# Side-chain swaps in a nanobody against Paenibacillus pinisoli thioredoxin

The surface covered by the binder, a nanobody, ran across helices, strands and loops of thioredoxin from Paenibacillus pinisoli, mixing acidic side chains with nonpolar ones. All structures and binding effects described here were computed, not measured.

Target sequence: MGKHESLTGKEPDELPLQELAEKDLLQLNGADIARAAILFTTPMCGTCKVAERMLEIAEAAGIDYPLYKTNINFTPRLREEWRIGSVPCLIVLRNGELVRQEYAMRSVDHLYRLLKD

Starting nanobody: QVQLQESGGGLVQAGGSLRLSCTVSGRILSFGYLGWFRQAAGKGREFVAAMSLRDGSTYHTDSVKGRFTISKDSAKNTMYLQMNSLKPEDTAVYYCAHILYGGGRILESYVVNWGQGTQVTVSS

Predicted structure:
Amino acid sequence: MGKHESLTGKEPDELPLQELAEKDLLQLNGADIARAAILFTTPMCGTCKVAERMLEIAEAAGIDYPLYKTNINFTPRLREEWRIGSVPCLIVLRNGELVRQEYAMRSVDHLYRLLKD
Amino acid sequence: QVQLQESGGGLVQAGGSLRLSCTVSGRILSFGYLGWFRQAAGKGREFVAAMSLRDGSTYHTDSVKGRFTISKDSAKNTMYLQMNSLKPEDTAVYYCAHILYGGGRILESYVVNWGQGTQVTVSS
Repeated sequence: MGKHESLTGKEPDELPLQELAEKDLLQLNGADIARAAILFTTPMCGTCKVAERMLEIAEAAGIDYPLYKTNINFTPRLREEWRIGSVPCLIVLRNGELVRQEYAMRSVDHLYRLLKD
Repeated sequence: QVQLQESGGGLVQAGGSLRLSCTVSGRILSFGYLGWFRQAAGKGREFVAAMSLRDGSTYHTDSVKGRFTISKDSAKNTMYLQMNSLKPEDTAVYYCAHILYGGGRILESYVVNWGQGTQVTVSS
């Protein structure tokens, strides 16, 4: 098992997803970055909070995807480009390109399998 | 394509100092980290230190805290690792790394670009 450094001292399943603004997310689009996944949310969305928690648990279980979240209300360019119709929505990028657009979060196990690959 | 090139390694006596440099070329993200890993003979790569590209916050593994300092000269696109009070156990190949952040953790699997490595040997 590779060496792991916690930046915050919190338990692994208590680490929140890093929130990025659209300007940061645009740097991932088309970039030479092997993997990234972004959860699109709104602040008053209960199912979004459940999805976020499931992703935090999956990350603690050892997935190798960098995971982020963003508020869709402040991402008009990416919402249009990726045709995001509702939240929560998990966008999965490989080599800067969209490879999955997932609305059905289902379970921690589902998300783990989806992001393991 | 981001490219990282280390320099400044060498042989130094215990108690001495060395400064490693990592020159960055290509487009680097405005978030994530630049940092250092090291690999001693027969061991895996371990995290040494990193600096946040967003706000400049620095992080150091416990064994180097207080002895190693990470810094950046943005005009030269260069990151430095100042290593003071060197010990024989600091002997390793040191790698510059561009690290994509995930969940408040720094993992080797989050490194998106590695340098070629530079040898640091600390004699007793």

Numbering runs sequentially along each chain rather than following an antibody scheme. At the start, the binder's CDR1 lay against the target's D24, Q27 and L28, and CDR2 also reached D24. CDR3 spanned the target's N-terminal loop, E59 and the stretch from D64 to Y68.

## 1. R27K and S30G

In CDR1, R27 had no steady partner, while S30 hydrogen-bonded to the target's Q27 through both backbone and side chain. Predicted affinity decreased with the two swaps, and the variant could not be placed reliably on the target. Glycine lacks the hydroxyl and loosens a loop, which may have contributed, though R27K could share the blame.

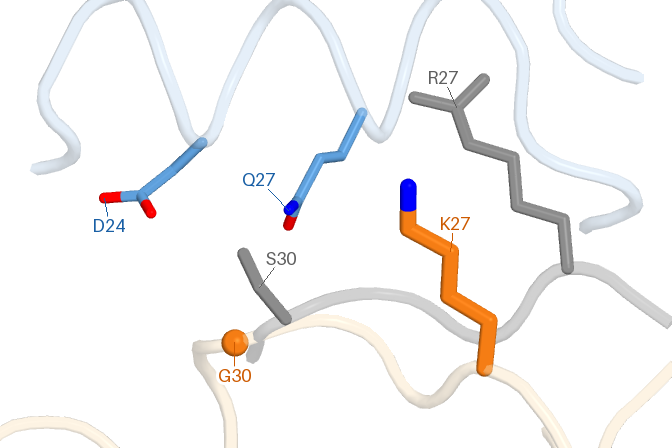
S30G and R27K near target D24 and Q27, with old side chains gray, new ones orange and target residues blue. Dashes in these pictures mark polar contacts in a single prediction; the discussion ignores those that don't recur across predictions.

## 2. G102S and V112L

Both positions lay in CDR3, where G102 grazed the target's E59 and V112 grazed its I33. The calculation favored the pair, and this variant became the best design so far.

S102 only brushed target L7, and L112 had no steady contact. Nearby, binder L100 gained a backbone hydrogen bond to target Y68, while binder Y101 left target L7 and Q18. The gain may have come from a rearranged loop, but neither swap could be credited alone.

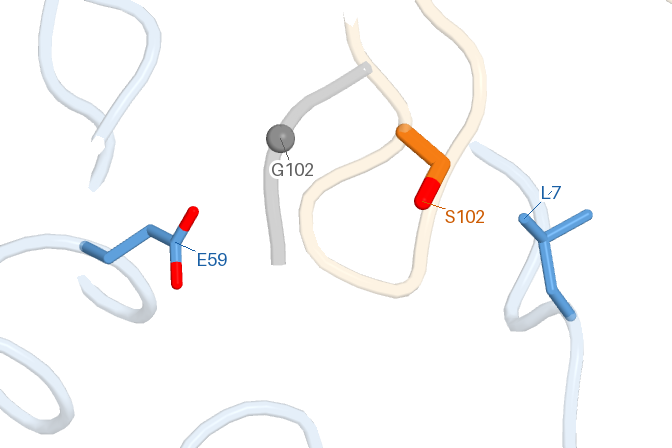
G102S with target L7 and E59.

## 3. Y33D and R54S

Y33 in CDR1 now had no stable target contact. R54 in CDR2 formed a salt bridge with target D24 and a hydrogen bond to the backbone of target E19. This variant was disfavored by the calculation.

Neither new residue engaged the target, and the pose shifted. Trading a positive charge for a short neutral group, while adding a negative one, probably suited this acidic surface poorly.

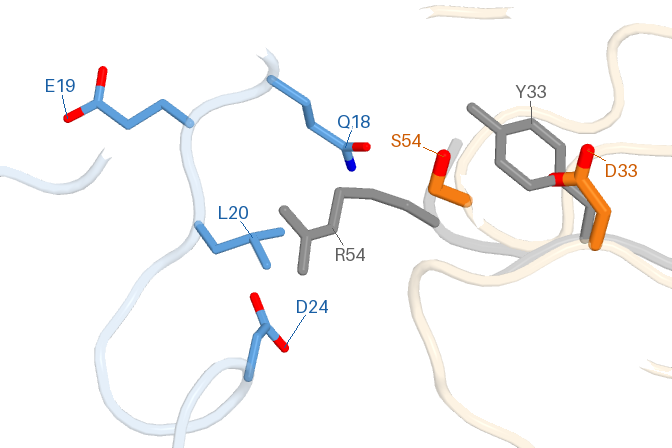
R54S and Y33D with target Q18, E19, L20 and D24.

## 4. I106T and L107P

Within CDR3, I106 rested on target L7, and L107 had no lasting partner. Predicted affinity stayed about the same, so the best design so far was kept.

T106 lost the L7 contact and P107 skimmed target D64. In the shifted pose, binder F47 and Y59 also left L7, while binder Y110 gained a hydrogen bond to the backbone of target Y65. Packing on L7 appeared to be replaceable.

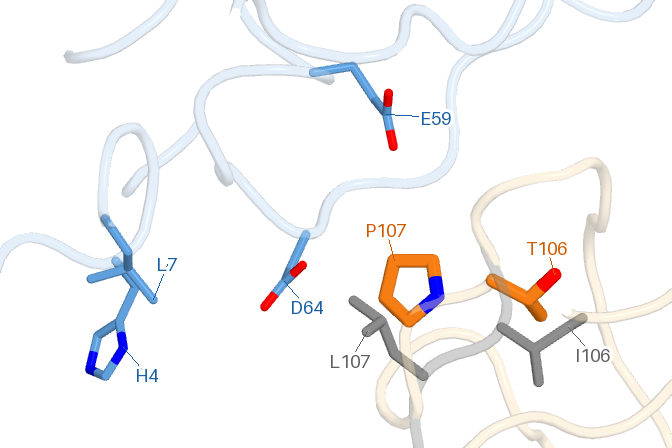
I106T and L107P with target H4, L7, E59 and D64.

## 5. I28T and F31Y

In CDR1, I28 only brushed target Q27. F31 nestled among target L20, D24, Q27, L28 and Y68, and its backbone hydrogen-bonded to target Q18. Predicted affinity decreased sharply, and no dependable pose emerged.

Tyrosine's hydroxyl may have been hard to accommodate among the target's leucines. Alternatively, I28T may have disturbed the loop.

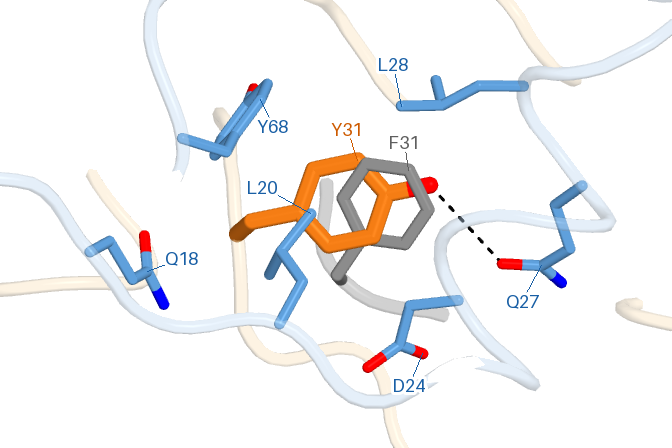
F31Y with target Q18, L20, D24, Q27, L28 and Y68.

## 6. S30F and Y101L

S30 held the hydrogen bonds to target Q27. Y101 in CDR3 lay along target P66, L67 and Y68, hydrogen-bonding to target E59 and the L67 backbone. The calculation strongly disfavored these swaps.

F30 merely grazed Q27, and L101 moved onto target L7 with a backbone hydrogen bond to Y68. Binder S102 took over the contacts with E59, P66 and L67, but a small serine was probably a poor substitute for an aromatic ring. The lost Q27 bonds may have added to the cost.

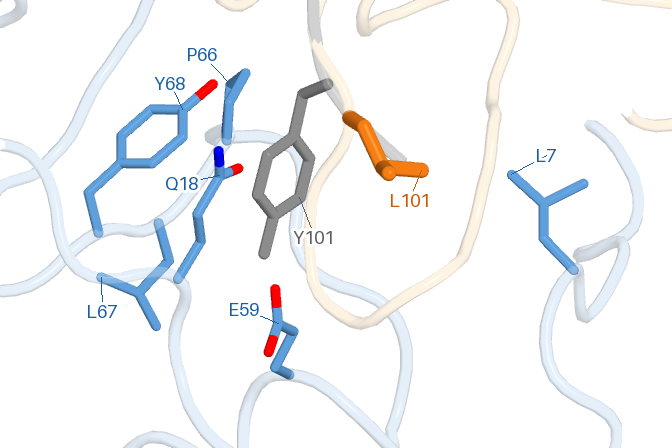
Y101L with target L7, Q18, E59, P66, L67 and Y68.

## 7. L29S and I106W

L29 in CDR1 leaned on target Q27, and I106 on target L7. A large decrease in predicted affinity followed, with no trustworthy pose. Serine removed nonpolar surface from one loop while tryptophan added bulk to another, and this variant could not separate the two effects.

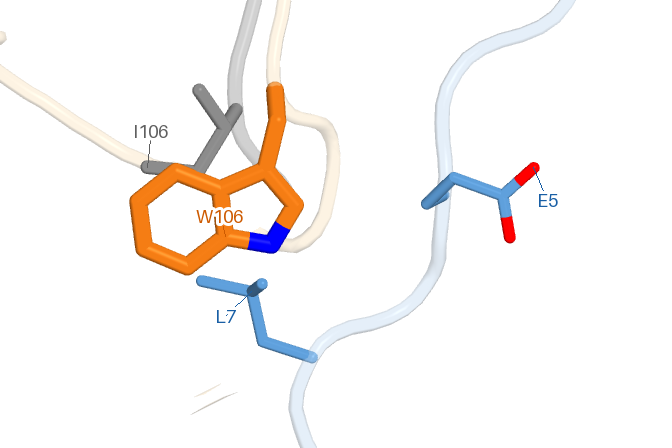
I106W, laid onto the earlier design's pose, with target E5 and L7.

## 8. F31I

This single swap replaced the binder ring that sat among target L20, D24, Q27, L28 and Y68. Predicted affinity decreased steeply.

I31 still touched L20, D24 and L28, but no longer reached Q27 or Y68 or made the backbone bond to Q18. Binder R54, L100 and Y101 each lost a hydrogen bond too. Being nonpolar was apparently not enough here: the length and flat face of phenylalanine probably let it span the pocket and steady the neighboring loops.

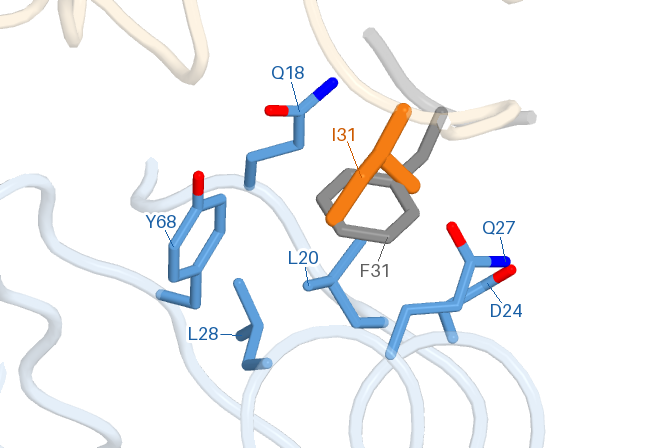
F31I with target Q18, L20, D24, Q27, L28 and Y68.

## 9. S30R and Y101W

Again, S30 began with its bonds to target Q27, and Y101 with its hold on target E59 and P66 through Y68. The pair was disfavored by the calculation.

R30 found no steady partner, and W101 made only a backbone hydrogen bond to Y68. The pose shifted, with binder S102 again stepping in at E59, P66 and L67. A larger ring without the hydroxyl did not seem to reproduce tyrosine's fit, although S30R could also have caused the loss.

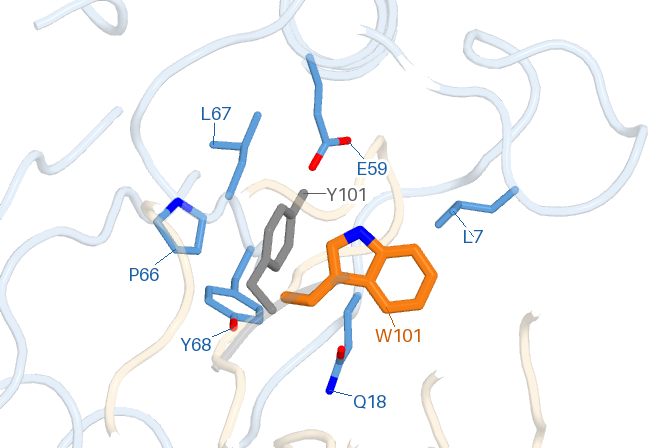
Y101W with target L7, Q18, E59, P66, L67 and Y68.

## 10. I106F

The binder isoleucine that rested on target L7 was swapped alone. Predicted affinity increased, making this the best design so far, with G102S and V112L carried along.

F106 had no steady target contact. Binder S109 regained a hydrogen bond to target D64, while binder T61 lost one to target E5 and binder Y101 lost one to the L67 backbone. These contacts did not clearly explain the gain, which may have reflected an effect on the shape of CDR3.

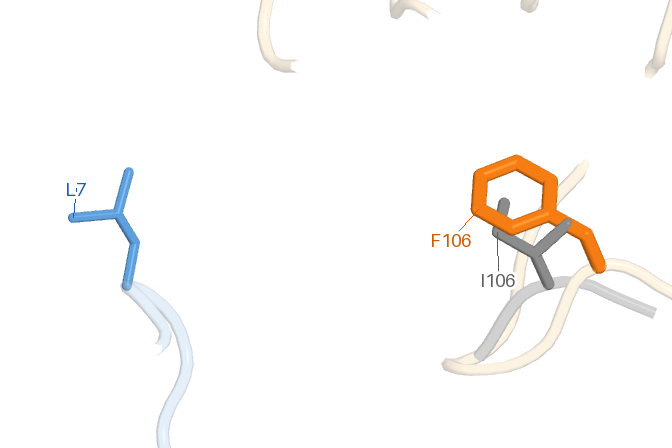
I106F with target L7.

## 11. F31N and Y101R

F31 filled the pocket around target L20 and L28, while Y101 hydrogen-bonded to target E59 and lay against it and P66 through Y68. The calculation heavily disfavored this variant and gave no reliable pose.

Both rings had been replaced by polar side chains. Arginine could in principle pair with E59, but any such benefit was probably outweighed by lost packing.

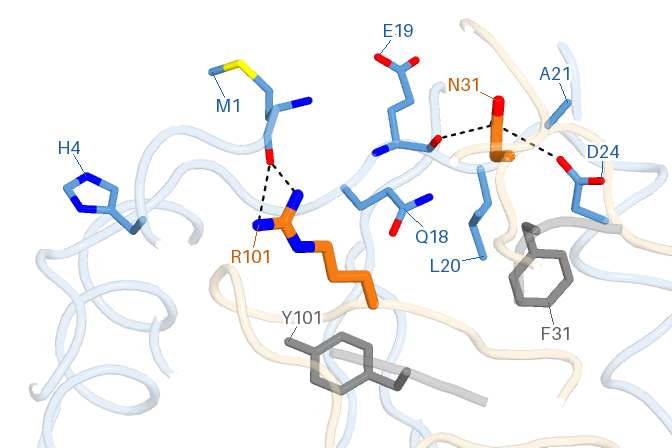
F31N and Y101R with target residues including Q18, E19, L20 and D24.

## 12. S109F

S109 in CDR3 hydrogen-bonded to target D64. With phenylalanine in its place, predicted affinity decreased.

F109 packed against target R35 and D64, but its ring could not supply the hydrogen bond. Elsewhere, binder Y101 lost its bond to target E59, which binder S102 picked up, and binder L100 left target I33. A small donor seemed to suit the aspartate better than added bulk did.

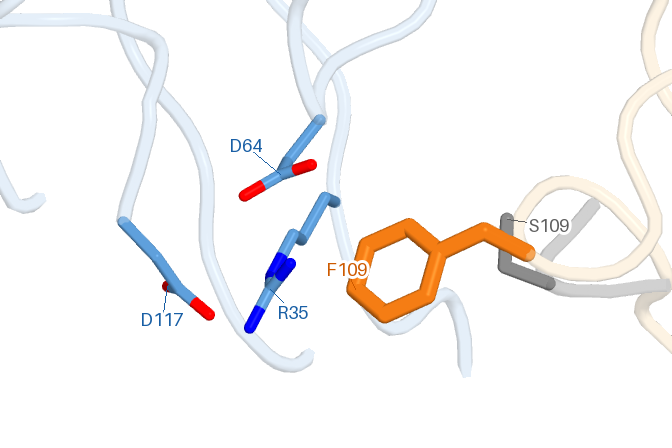
S109F with target R35, D64 and D117.

## 13. R54Y and Y110L

R54 engaged target D24 and the E19 backbone, and Y110 in CDR3 covered target D64 and P66. The calculation disfavored the combination.

Y54 only skimmed target Q18, and L110 kept P66 but not D64. Binder L100 also came away from target I33. The missing salt bridge and the reduced coverage were both plausible causes.

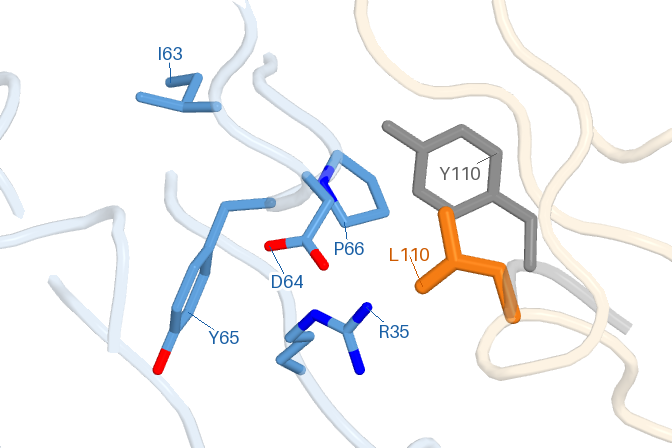
Y110L with target R35, I63, D64, Y65 and P66.

## 14. L29S

The binder leucine that leaned on target Q27 was now swapped by itself. Predicted affinity decreased greatly, and the complex had no dependable pose.

This swap could therefore have been enough to account for variant 7, leaving the effect of I106W unknown. The loss seemed large for so modest a contact, so L29 may also have braced CDR1 and positioned F31.

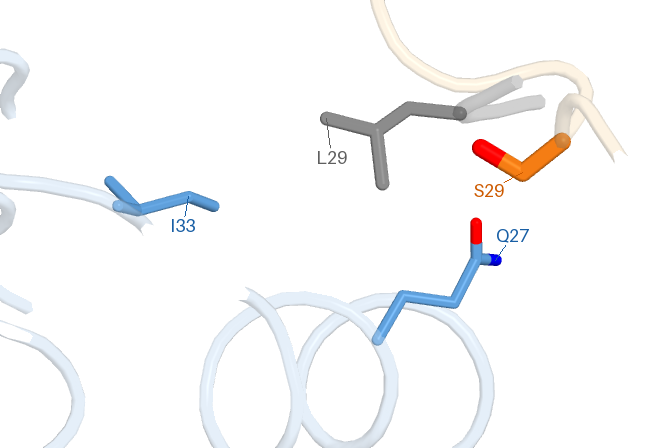
L29S, laid onto the earlier design's pose, with target Q27 and I33.

## 15. R54S and L112A

R54 made its salt bridge to target D24 and its bond to the E19 backbone, while L112 lightly touched target I33. The variant was strongly disfavored by the calculation, which could not place it with confidence.

Serine was likely too short to make either of arginine's interactions. Alanine may also have removed support within CDR3.

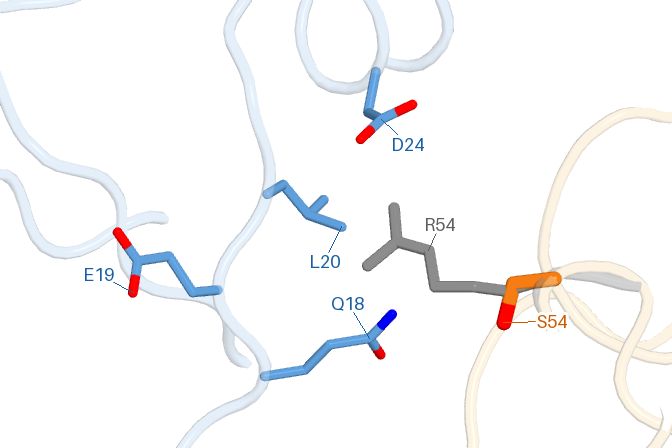
R54S, laid onto the earlier design's pose, with target Q18, E19, L20 and D24.

## 16. R54S and F106L

R54 started from the same contacts with target D24 and E19, and F106 had no steady partner. Together the swaps caused a large decrease in predicted affinity.

S54 made no lasting contact, while L106 settled on target L7. The pose shifted, pulling binder F31 off target Y68 and binder Y101 off target E59 and P66. Every variant lacking R54 had fared worse, which pointed to a role for its charge and reach, though it was never swapped alone.

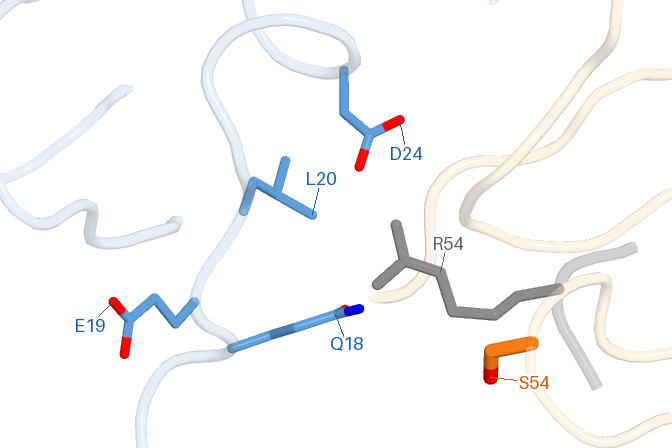
R54S with target Q18, E19, L20 and D24.

## 17. Y101M and S109E

Y101 bridged target E59 and P66 through Y68, and S109 hydrogen-bonded to target D64. Predicted affinity decreased by a wide margin.

In a shifted pose, M101 just grazed Y68, and E109 pressed its negative charge against D64. Lost ring packing and repulsion between the carboxylates probably both counted against the variant.

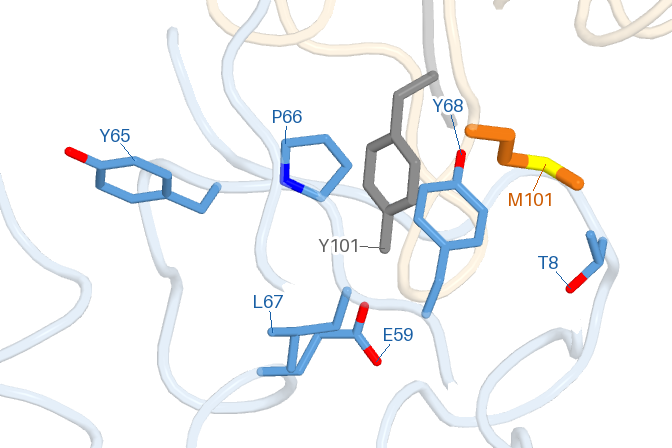
Y101M with target T8, E59, Y65, P66, L67 and Y68.

## What the predictions favor on this surface

The best design overall was variant 10, carrying G102S, I106F and L112 in place of V112. Its predicted affinity was much higher than that of the starting design, and its modelled interface was moderately confident.

Final nanobody: QVQLQESGGGLVQAGGSLRLSCTVSGRILSFGYLGWFRQAAGKGREFVAAMSLRDGSTYHTDSVKGRFTISKDSAKNTMYLQMNSLKPEDTAVYYCAHILYSGGRFLESYVLNWGQGTQVTVSS

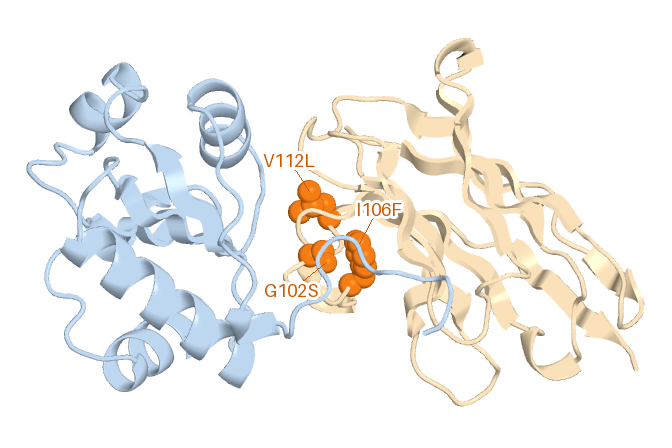
The final complex, with the target pale blue, the binder pale orange and the side chains that differ from the start as orange spheres.

The gains came from CDR3 positions with little direct target contact, so they may have worked through loop shape. The interface itself rested on residues present from the start.

In CDR1, the predictions favor phenylalanine at binder position 31, spanning target L20, D24, Q27, L28 and Y68, and leucine at 29 beside target Q27. In CDR3, they favor a small hydrogen-bond donor at 109, facing target D64. Single swaps supported each of these preferences.

With less certainty, since the swaps came in pairs, they favor serine at binder position 30 for target Q27, arginine at 54 for target D24 and the E19 backbone, and tyrosine at 101 to bond to target E59 while lying along P66 to Y68. Binder Y110 and L100, the latter never swapped, completed the packing around target I33, D64 and P66.

The predictions argue against shrinking the side chains at binder positions 29 and 31, removing the positive charge near target D24, and placing bulk or negative charge at 109 beside target D64. Packing on target L7 did not appear worth pursuing at the expense of these contacts.